# Antibody mutations against an anti-sigma factor antagonist

The target is an anti-sigma factor antagonist from Petrotogaceae.

Target sequence: MDFTVDFSEKDSYYLIKVEGEIDAYHSATFKQKVKEKFAEPKFTKFVIDMSAVSYIDSAGLGAVVSLLKEARNLNKELVLAGLQSQVRKIFEMTKLDKIVKIVDTVEEA

Starting antibody Fv, numbered sequentially along each chain: VH: EVTLKESGPALVKPTQTLTLTCTFSGFSLSIADVLVGWIRQPPGKALEWLANILLEELKYYNPSLKNRLTISKDTSKNQVVLTMTNMDPVDTATYYCARSYDVPLDVWGQGTMVTVSS VL: DIQMTQSPSSLSASVGDRVTITCLASEDIGYSLAWYQQKPGKAPKLLIYAARYLLSGVPSRFSGSGSGTDYTLTISSLQPEDFATYYCQQYLGLVFTFGGGTKVEIK

The predicted pose of the binder on its target:
């Protein structure tokens, strides 16, 4: 599965759809592409759709934390949606589920 | 060039608390996506991971040692600090700090030898 | 806890030999596996990440393979400077585990 990051604008938030593996190989690209979108001034809410993310490791988790910290510094809201069960388990194991907002579907964001 | 340097006592008595400091040069710890870890190695033995810190609210410890370890980050001094309580002669080891930035533990300090003896 | 079982614990080989070191994870860690080289008196040096990618500057005689639970480090033609101890390490989450190490001795 290829790694992709796709952006779209919704009624009141930006949607960032990620597909593939957020791992040591892709983490720098993932982080850079999302951070670039934080410069957009129209909305403060960013929803990362992770429903097509099959895998994450410590480098990917570090990238998510970097994005969360930058969003907080810019007074923006970051929400993760649609975590697959194996990915959600890693967030729970690392306690990141307690510091980043996670919802079951994009619609719930 | 990014470098890490461990500092702390070379000799500790049993039951004392060990405090080790890892100082970064050439890289700022205020970047939130840098993971800093501590690893030890008893003479002639395998590497043993001790702790990682990503943020002050995101700290992770070796489960077998979790009650003895505290890790913290001081971004104003560009330092990470490890505290290990109730030292014992079996804790005699070289202690390393290392960082992970987009790849696993890619920069290591030179290590500092800590001897625990009466 | 994810346990990493590394084998063999030591081996002796001649210059030019093909050397294979294995690492087994107690549960599925995907590609979240790193290999380190450590020479006596020195800090470990990262060789391979994501089970298969060489860090810049690492000689091409080193290669890694595997996924899931079974991983292999291969040195295609052993050189005198490859005398070292090699460690695998899982990094799936933010709690890390090293293998027990493999000491490679050159005859």
């Amino acid at each position: 599965m290829d790694f992709t990051v796709d952006f779209s604008e919704k009624d009141s938030y930006y949607l960032i759809k990620v597909e593939g593996e957020i791992d040591a190989y892709h983490s720098a690209t993932f982080k850079q592409k999302v951070k670039e979108k934080f410069a957009e001034p129209k909305f403060t809410k960013f929803v990362i759709d992770m429903s097509a993310v099959s895998y994450i490791d410590s480098a990917g988790l570090g990238a998510v934390v970097s994005l969360l910290k930058e969003a907080r510094n810019l007074n923006k809201e970051l929400v993760l949606a649609g975590l697959q069960s194996q990915v959600r388990k890693i967030f729970e194991m690392t306690k990141l589920d307690k510091i980043v907002k996670i919802v079951d579907t994009v619609e719930e964001a | 060039e990014v470098t890490l340097k461990e500092s702390g006592p070379a000799l500790v008595k049993p039951t004392q608390t060990l405090t080790l400091t890892c100082t970064f040069s050439g890289f700022s710890l205020s970047i939130a996506d840098v993971l800093v870890g501590w690893i030890r190695q008893p003479p002639g033995k395998a590497l043993e991971w001790l702790a990682n810190i990503l943020l002050e609210e995101l700290k992770y410890y070796n489960p077998s040692l979790k009650n003895r370890l505290t890790i913290s980050k001081d971004t104003s001094k560009n330092q990470v600090v490890l505290t290990m309580t109730n030292m014992d002669p079996v804790d005699t080891a070289t202690y390393y700090c290392a960082r992970s930035y987009d790849v696993p533990l890619d920069v290591w300090g030179q290590g500092t030898m800590v001897t625990v003896s009466s | 806890d994810i346990q990493m079982t590394q084998s063999p614990s030591s081996l002796s080989a001649s210059v030019g030999d093909r050397v294979t070191i294995t690492c087994l994870a107690s549960e599925d860690i995907g590609y979240s596996l790193a290999w380190y080289q450590q020479k006596p008196g020195k800090a470990p040096k990262l060789l391979i990440y994501a089970a298969r990618y060489l860090l810049s500057g690492v000689p091409s005689r080193f290669s890694g393979s595997g996924s899931g639970t079974d991983y292999t480090l291969t040195i295609s033609s052993l050189q005198p400077e490859d005398f070292a101890t090699y460690y695998c390490q899982q990094y799936l989450g933010l709690v890390f585990t090293f293998g027990g190490g493999t000491k490679v001795e050159i005859k």

All structures and binding outcomes here are computed predictions, and none comes from an assay.

Step 1. Light-chain Leu55, in CDR-L2, has no stable contact with the target. What follows from mutating Leu55 to Tyr? Result: Predicted binding is essentially unchanged, and the starting design remains the running best. The tyrosine finds no lasting partner either, probably because it lies too far from the target.

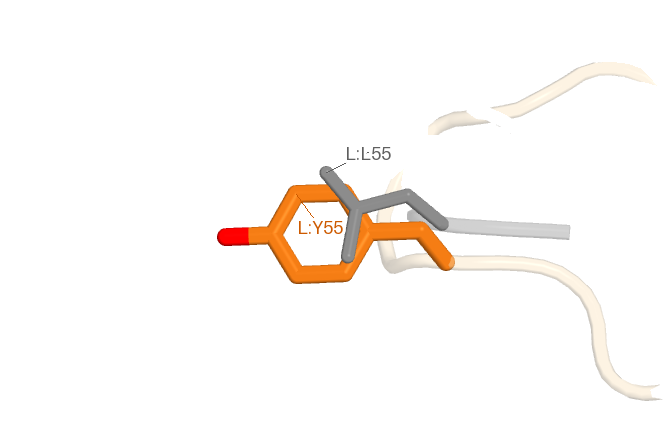
Light-chain Leu55 to Tyr, with the old side chain gray and the new one orange; target residues, blue in close-ups, are too distant to appear. Here and below, any dashes link polar atoms that lie close in one sampled model; only those that persist from model to model count as bonds in the text.

Step 2. Light-chain Leu94, in CDR-L3, rests against target Ser58, Leu61 and Thr94. What does Leu94 to Phe do? Result: It is predicted to improve binding and joins the running best. Phenylalanine touches the same three residues, so its broader ring probably fills this helical patch more fully. Elsewhere, light-chain Tyr31 gains a backbone hydrogen bond to target Tyr55.

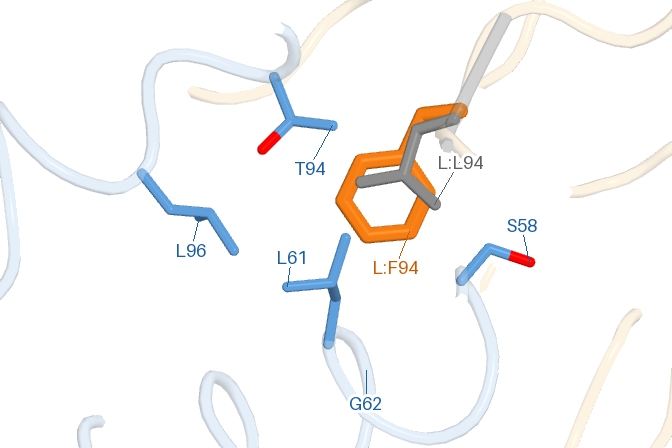
Light-chain Leu94 to Phe, with target Ser58, Leu61, Gly62, Thr94 and Leu96.

Step 3. Heavy-chain Glu57, in CDR-H2, forms a salt bridge with target Arg72. How does Glu57 to Ile fare? Result: The mutation is predicted to impair binding and is dropped. Isoleucine makes no persistent contact, which suggests that a polar side chain suits this spot near the arginine better than a hydrophobic one.

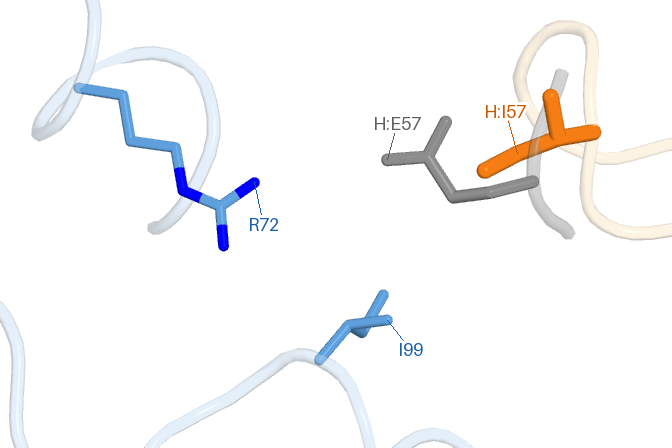
Heavy-chain Glu57 to Ile, with target Arg72 and Ile99.

Step 4. Heavy-chain Asp102, in CDR-H3, has a backbone hydrogen bond to target Ser27, touches Ala28 and pairs with the charge of Lys31. What happens with Asp102 to Trp? Result: Tryptophan is predicted to impair binding, so aspartate stays. The ring lies against all three residues without those polar bonds, and light-chain Leu92 loses its backbone bond to target Ser58. Such a large side chain may shift how the antibody sits.

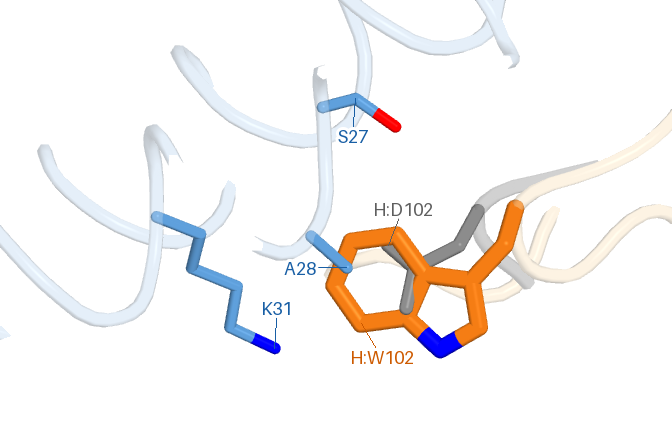
Heavy-chain Asp102 to Trp, beside target Ser27, Ala28 and Lys31.

Step 5. Light-chain Tyr49, a framework residue, leans on target Ala24 and Tyr25. What is the effect of Tyr49 to Ala? Result: Trimming the side chain is predicted to impair binding, and the running best stands. Alanine only grazes target Ala24 and seems too short to cover this loop.

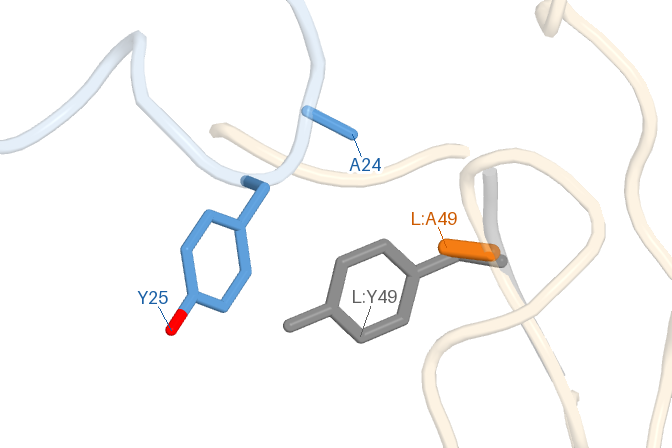
Light-chain Tyr49 to Ala, with target Ala24 and Tyr25.

Step 6. Light-chain Tyr91, in CDR-L3, touches target Ala24 and Asp57 while its backbone bonds to Ser58. What if Tyr91 to Ala accompanies light-chain Tyr49 to Asn, at the contact with target Ala24 and Tyr25? Result: Together they are predicted to impair binding, and neither is kept. Ala91 retains the backbone bonds but loses the packing, while Asn49 reaches only target Ala24. Reduced coverage of the target's loops is a likely cause, though the two effects cannot be separated.

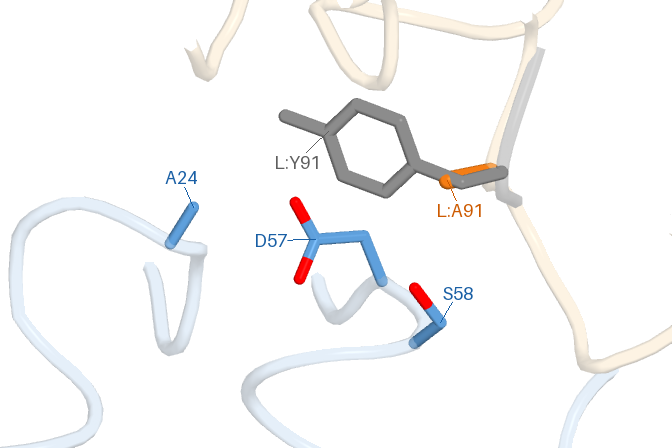
Light-chain Tyr91 to Ala, with target Ala24, Asp57 and Ser58.

Step 7. Heavy-chain Leu54, in CDR-H2, sits against target Val65. Where does Leu54 to Ile lead? Result: Binding is predicted to stay about level, so leucine remains. Isoleucine only brushes the valine, but heavy-chain Ser30 gains a backbone bond to target Lys69, and heavy-chain Asp33 a salt bridge to target Lys31. These gains may offset the looser packing.

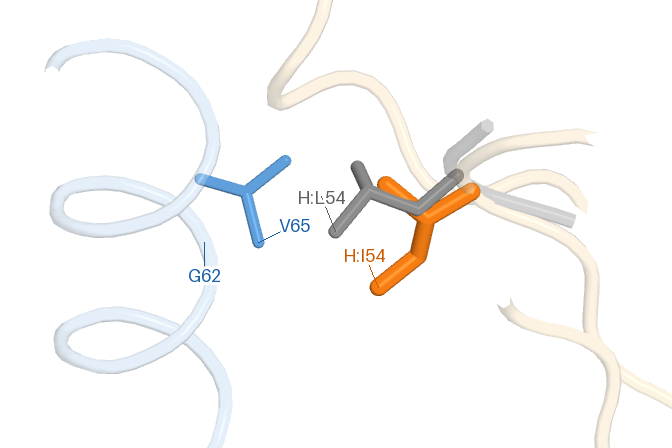
Heavy-chain Leu54 to Ile, near target Gly62 and Val65.

Step 8. Light-chain Tyr91 still lies against target Ala24 and Asp57. What about Tyr91 to Leu, on its own? Result: This is predicted to impair binding and is set aside. Leucine keeps the backbone bonds to target Ser58 but moves its packing onto that serine, and neighbouring light-chain Leu92 loses its own bond there. The aromatic ring probably fits between the two target loops better.

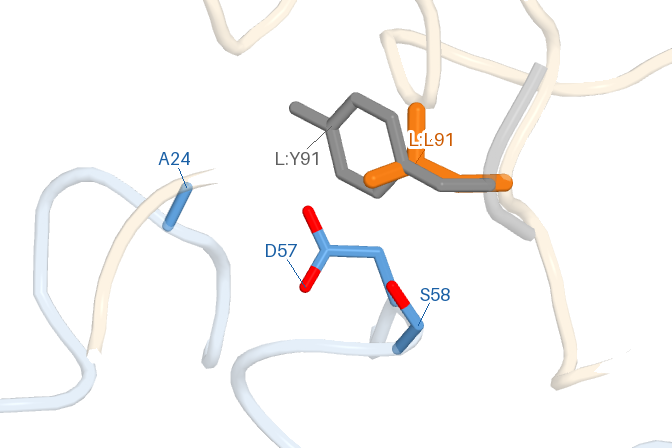
Light-chain Tyr91 to Leu, with target Ala24, Asp57 and Ser58.

Step 9. Heavy-chain Tyr60, in CDR-H2, presses against target Thr94 and hydrogen-bonds to its backbone. What comes of Tyr60 to Thr? Result: The swap is predicted to impair binding, so tyrosine is retained. Threonine has no stable target contact. It also carries a hydroxyl, but apparently lacks the reach to use it.

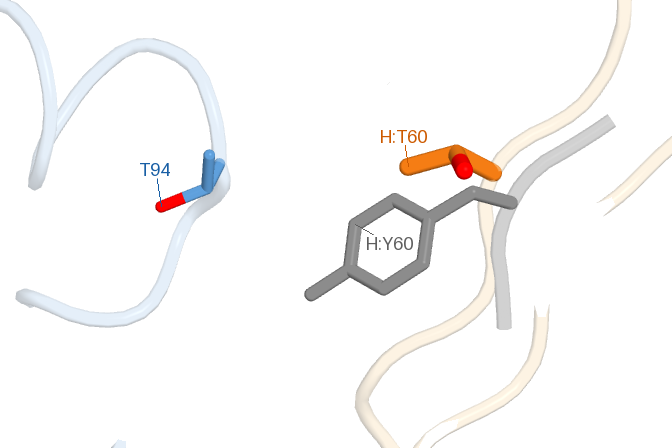
Heavy-chain Tyr60 to Thr, with target Thr94.

Step 10. Return to light-chain Tyr49, against target Ala24 and Tyr25. How does Tyr49 to Ile compare? Result: Little change in binding is predicted, and the running best holds. Isoleucine packs against target Ala24 alone, and heavy-chain Glu57 loses its salt bridge to target Arg72. Set beside alanine, this suggests that hydrophobic bulk at light-chain position 49 matters more than an aromatic ring.

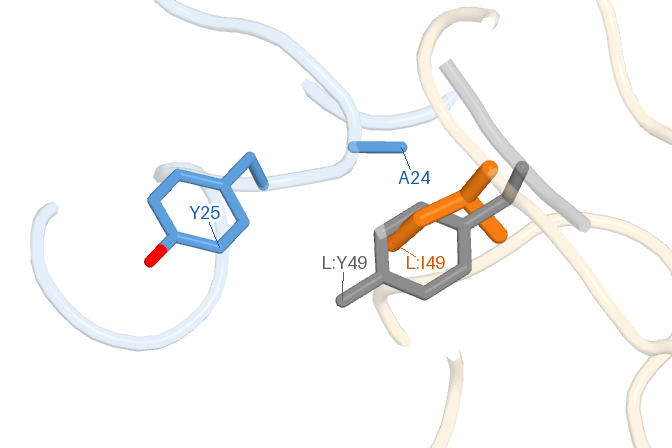
Light-chain Tyr49 to Ile, with target Ala24 and Tyr25.

Step 11. Light-chain Ser32, in CDR-L1, hydrogen-bonds to target Tyr55 through both backbone and side chain. What should we expect from Ser32 to Ala? Result: Alanine is predicted to improve binding and is carried forward. It keeps the backbone bond and now nestles against target Asp57. A snug methyl group may be worth more here than a hydroxyl, which must shed water before it can bond.

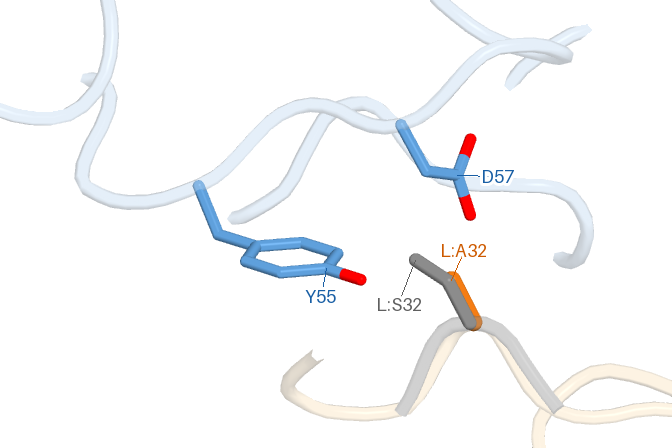
Light-chain Ser32 to Ala, with target Tyr55 and Asp57.

Step 12. With light-chain Ala32 bonded to target Tyr55 and touching Asp57, what does Ala32 to Thr bring? Result: It is predicted to impair binding severely, and alanine stays. Threonine still touches target Asp57, but the backbone bonds from light-chain positions 29 and 32 to target Tyr55 disappear, as does one from light-chain Tyr91 to target Ser58. The branched side chain probably wedges the loops apart.

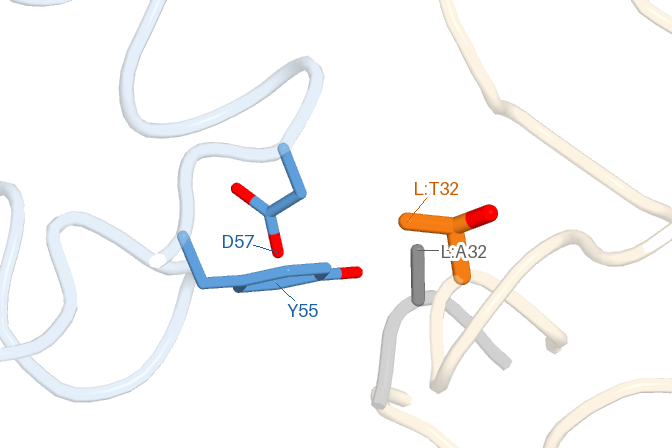
Light-chain Ala32 to Thr, with target Tyr55 and Asp57.

Step 13. Light-chain Tyr31, in CDR-L1, touches target Glu21 and has a backbone bond to target Tyr55, while light-chain Leu55 has no regular partner. What happens when Tyr31 to Thr is paired with Leu55 to Tyr? Result: The pair is predicted to improve binding, and both enter the running best. Thr31 keeps the backbone bond and leaves target Glu21, the new tyrosine stays out of stable contact, and light-chain Gly93 gains a backbone bond to target Ser58. The neutral outcome of step 1 points toward Thr31, perhaps through closer seating of the loops, although it is never tried alone.

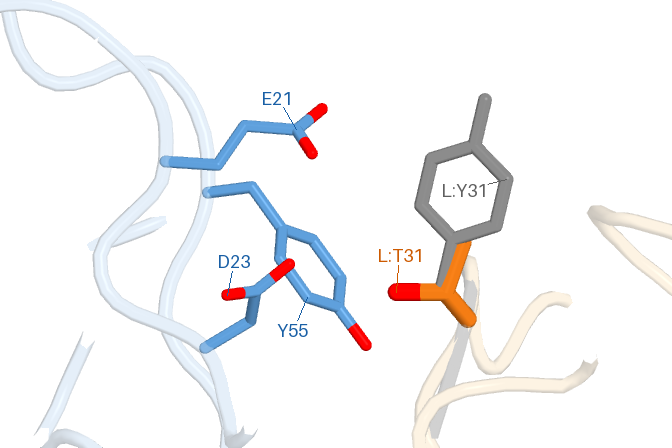
Light-chain Tyr31 to Thr, with target Glu21, Asp23 and Tyr55.

Step 14. Heavy-chain Ser30, in CDR-H1, skims target Lys69, and heavy-chain Asp102 engages target Ser27, Ala28 and Lys31. How do Ser30 to Asp and Asp102 to Tyr fare together? Result: They leave predicted binding much the same and are not adopted. Asp30 hardly reaches target Lys69, while Tyr102 lies along the aspartate's three partners and hydrogen-bonds to target Lys31. That bond may stand in for the salt bridge, though the mutations could also mask each other.

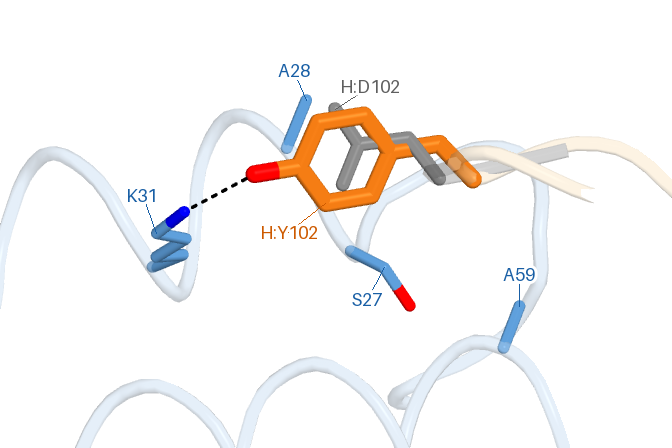
Heavy-chain Asp102 to Tyr, with target Ser27, Ala28, Lys31 and Ala59.

Step 15. Light-chain Ile29, in CDR-L1, bonds to target Tyr55 through its backbone. What does Ile29 to Val do? Result: No appreciable shift in binding is predicted, so isoleucine remains. Valine makes the same bond, which presumably has little need of the extra carbon.

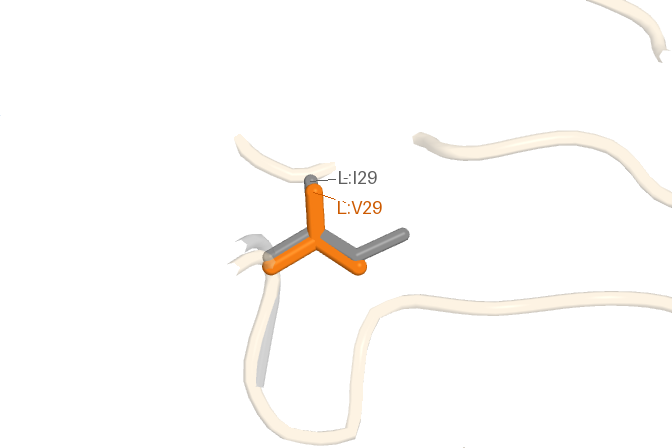
Light-chain Ile29 to Val, with no target residue near enough to be drawn.

Step 16. Consider again heavy-chain Asp102, in contact with target Ser27 and Ala28 and salt-bridged to Lys31. What follows from Asp102 to Gly? Result: Predicted binding holds roughly steady, and the running best is unchanged. Glycine makes only glancing contact with target Ala24, Ser27 and Ala59. Heavy-chain Asp33 switches its salt bridge from target Lys69 to Lys31, which may compensate.

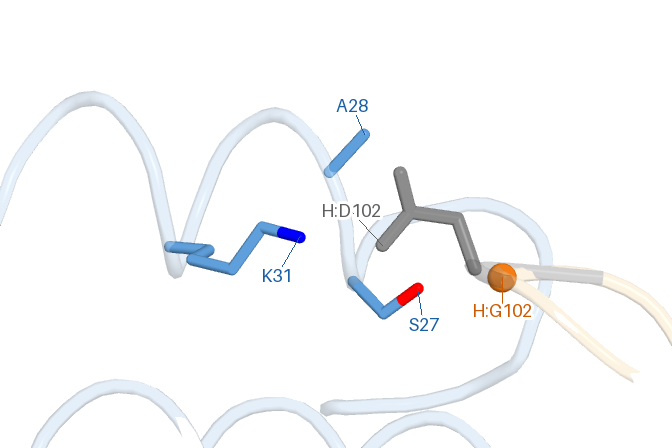
Heavy-chain Asp102 to Gly, with target Ser27, Ala28 and Lys31.

Step 17. Light-chain Thr31 and Ala32 both make backbone bonds to target Tyr55, and the alanine also meets target Asp57. What about Thr31 to Tyr with Ala32 to Ile? Result: The combination is predicted to impair binding greatly and is discarded. The complex cannot be modelled reliably, leaving no contacts to interpret. Crowding at position 32 would agree with step 12, but this pair does not isolate it.

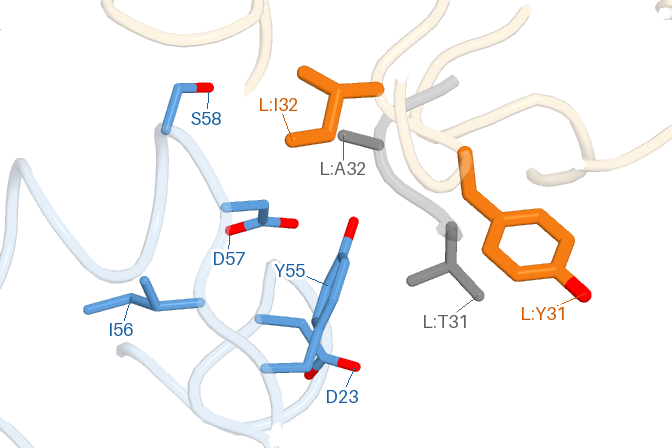
Light-chain Ala32 to Ile and Thr31 to Tyr, with target Asp23, Tyr55, Ile56, Asp57 and Ser58.

Step 18. Heavy-chain Pro104, in CDR-H3, just reaches target Ala24. What is the effect of Pro104 to Ile? Result: The mutation is predicted to make little difference to binding and is not kept. Isoleucine merely brushes target Ser58, so neither residue appears to contribute much directly.

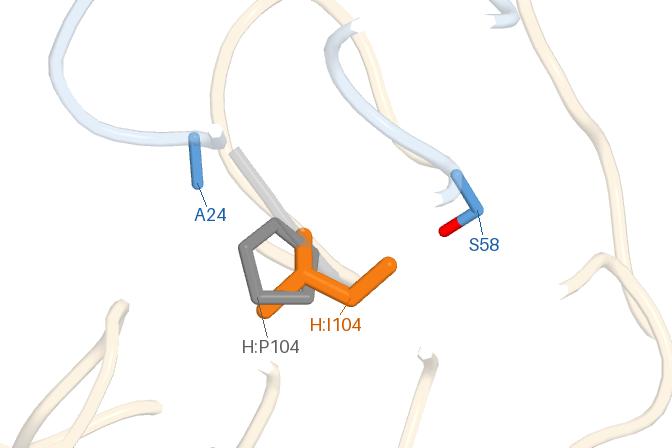
Heavy-chain Pro104 to Ile, with target Ala24 and Ser58.

The best design overall comes from step 13 and is predicted to bind far better than the start. It carries four light-chain mutations: Tyr31 to Thr, Ser32 to Ala, Leu55 to Tyr and Leu94 to Phe.

Final sequence: VH: EVTLKESGPALVKPTQTLTLTCTFSGFSLSIADVLVGWIRQPPGKALEWLANILLEELKYYNPSLKNRLTISKDTSKNQVVLTMTNMDPVDTATYYCARSYDVPLDVWGQGTMVTVSS VL: DIQMTQSPSSLSASVGDRVTITCLASEDIGTALAWYQQKPGKAPKLLIYAARYLYSGVPSRFSGSGSGTDYTLTISSLQPEDFATYYCQQYLGFVFTFGGGTKVEIK

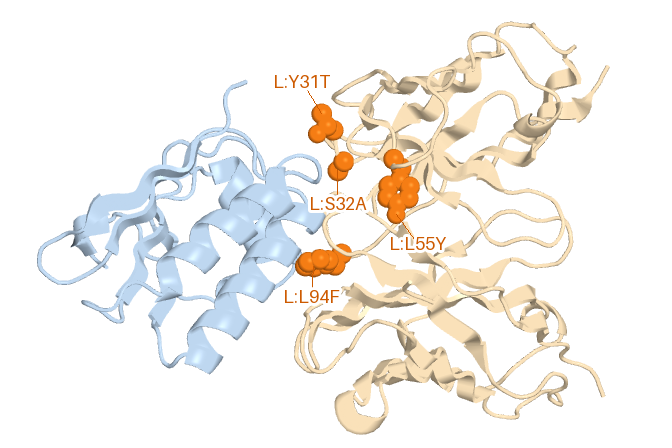
The final complex, with the target pale blue, the antibody pale orange and the side chains that differ from the start as orange spheres.

What, then, does this target want from a binder? The predictions favor light-chain loops that lie close enough for backbone hydrogen bonds, from positions 29, 31 and 32 to target Tyr55 and from positions 91 to 93 to target Ser58. On the light chain, they favor a small alanine at 32, tyrosine at 91, phenylalanine at 94 and a sizeable hydrophobic side chain at 49, with Thr31 and Tyr55 supported as a pair.

On the heavy chain, they favor Tyr60 reaching target Thr94, and glutamate over isoleucine at 57, although its salt bridge is absent from the final model. Heavy-chain leucines 54, 55 and 58 cover target Val65, and heavy-chain Asp33 pairs with target Lys69. Heavy-chain positions 102 and 104 look more forgiving, apart from tryptophan at 102.

Above all, the predictions argue against branched side chains at light-chain position 32. They also discourage giving up the ring at light-chain 91 or heavy-chain 60, or cutting light-chain 49 down to alanine.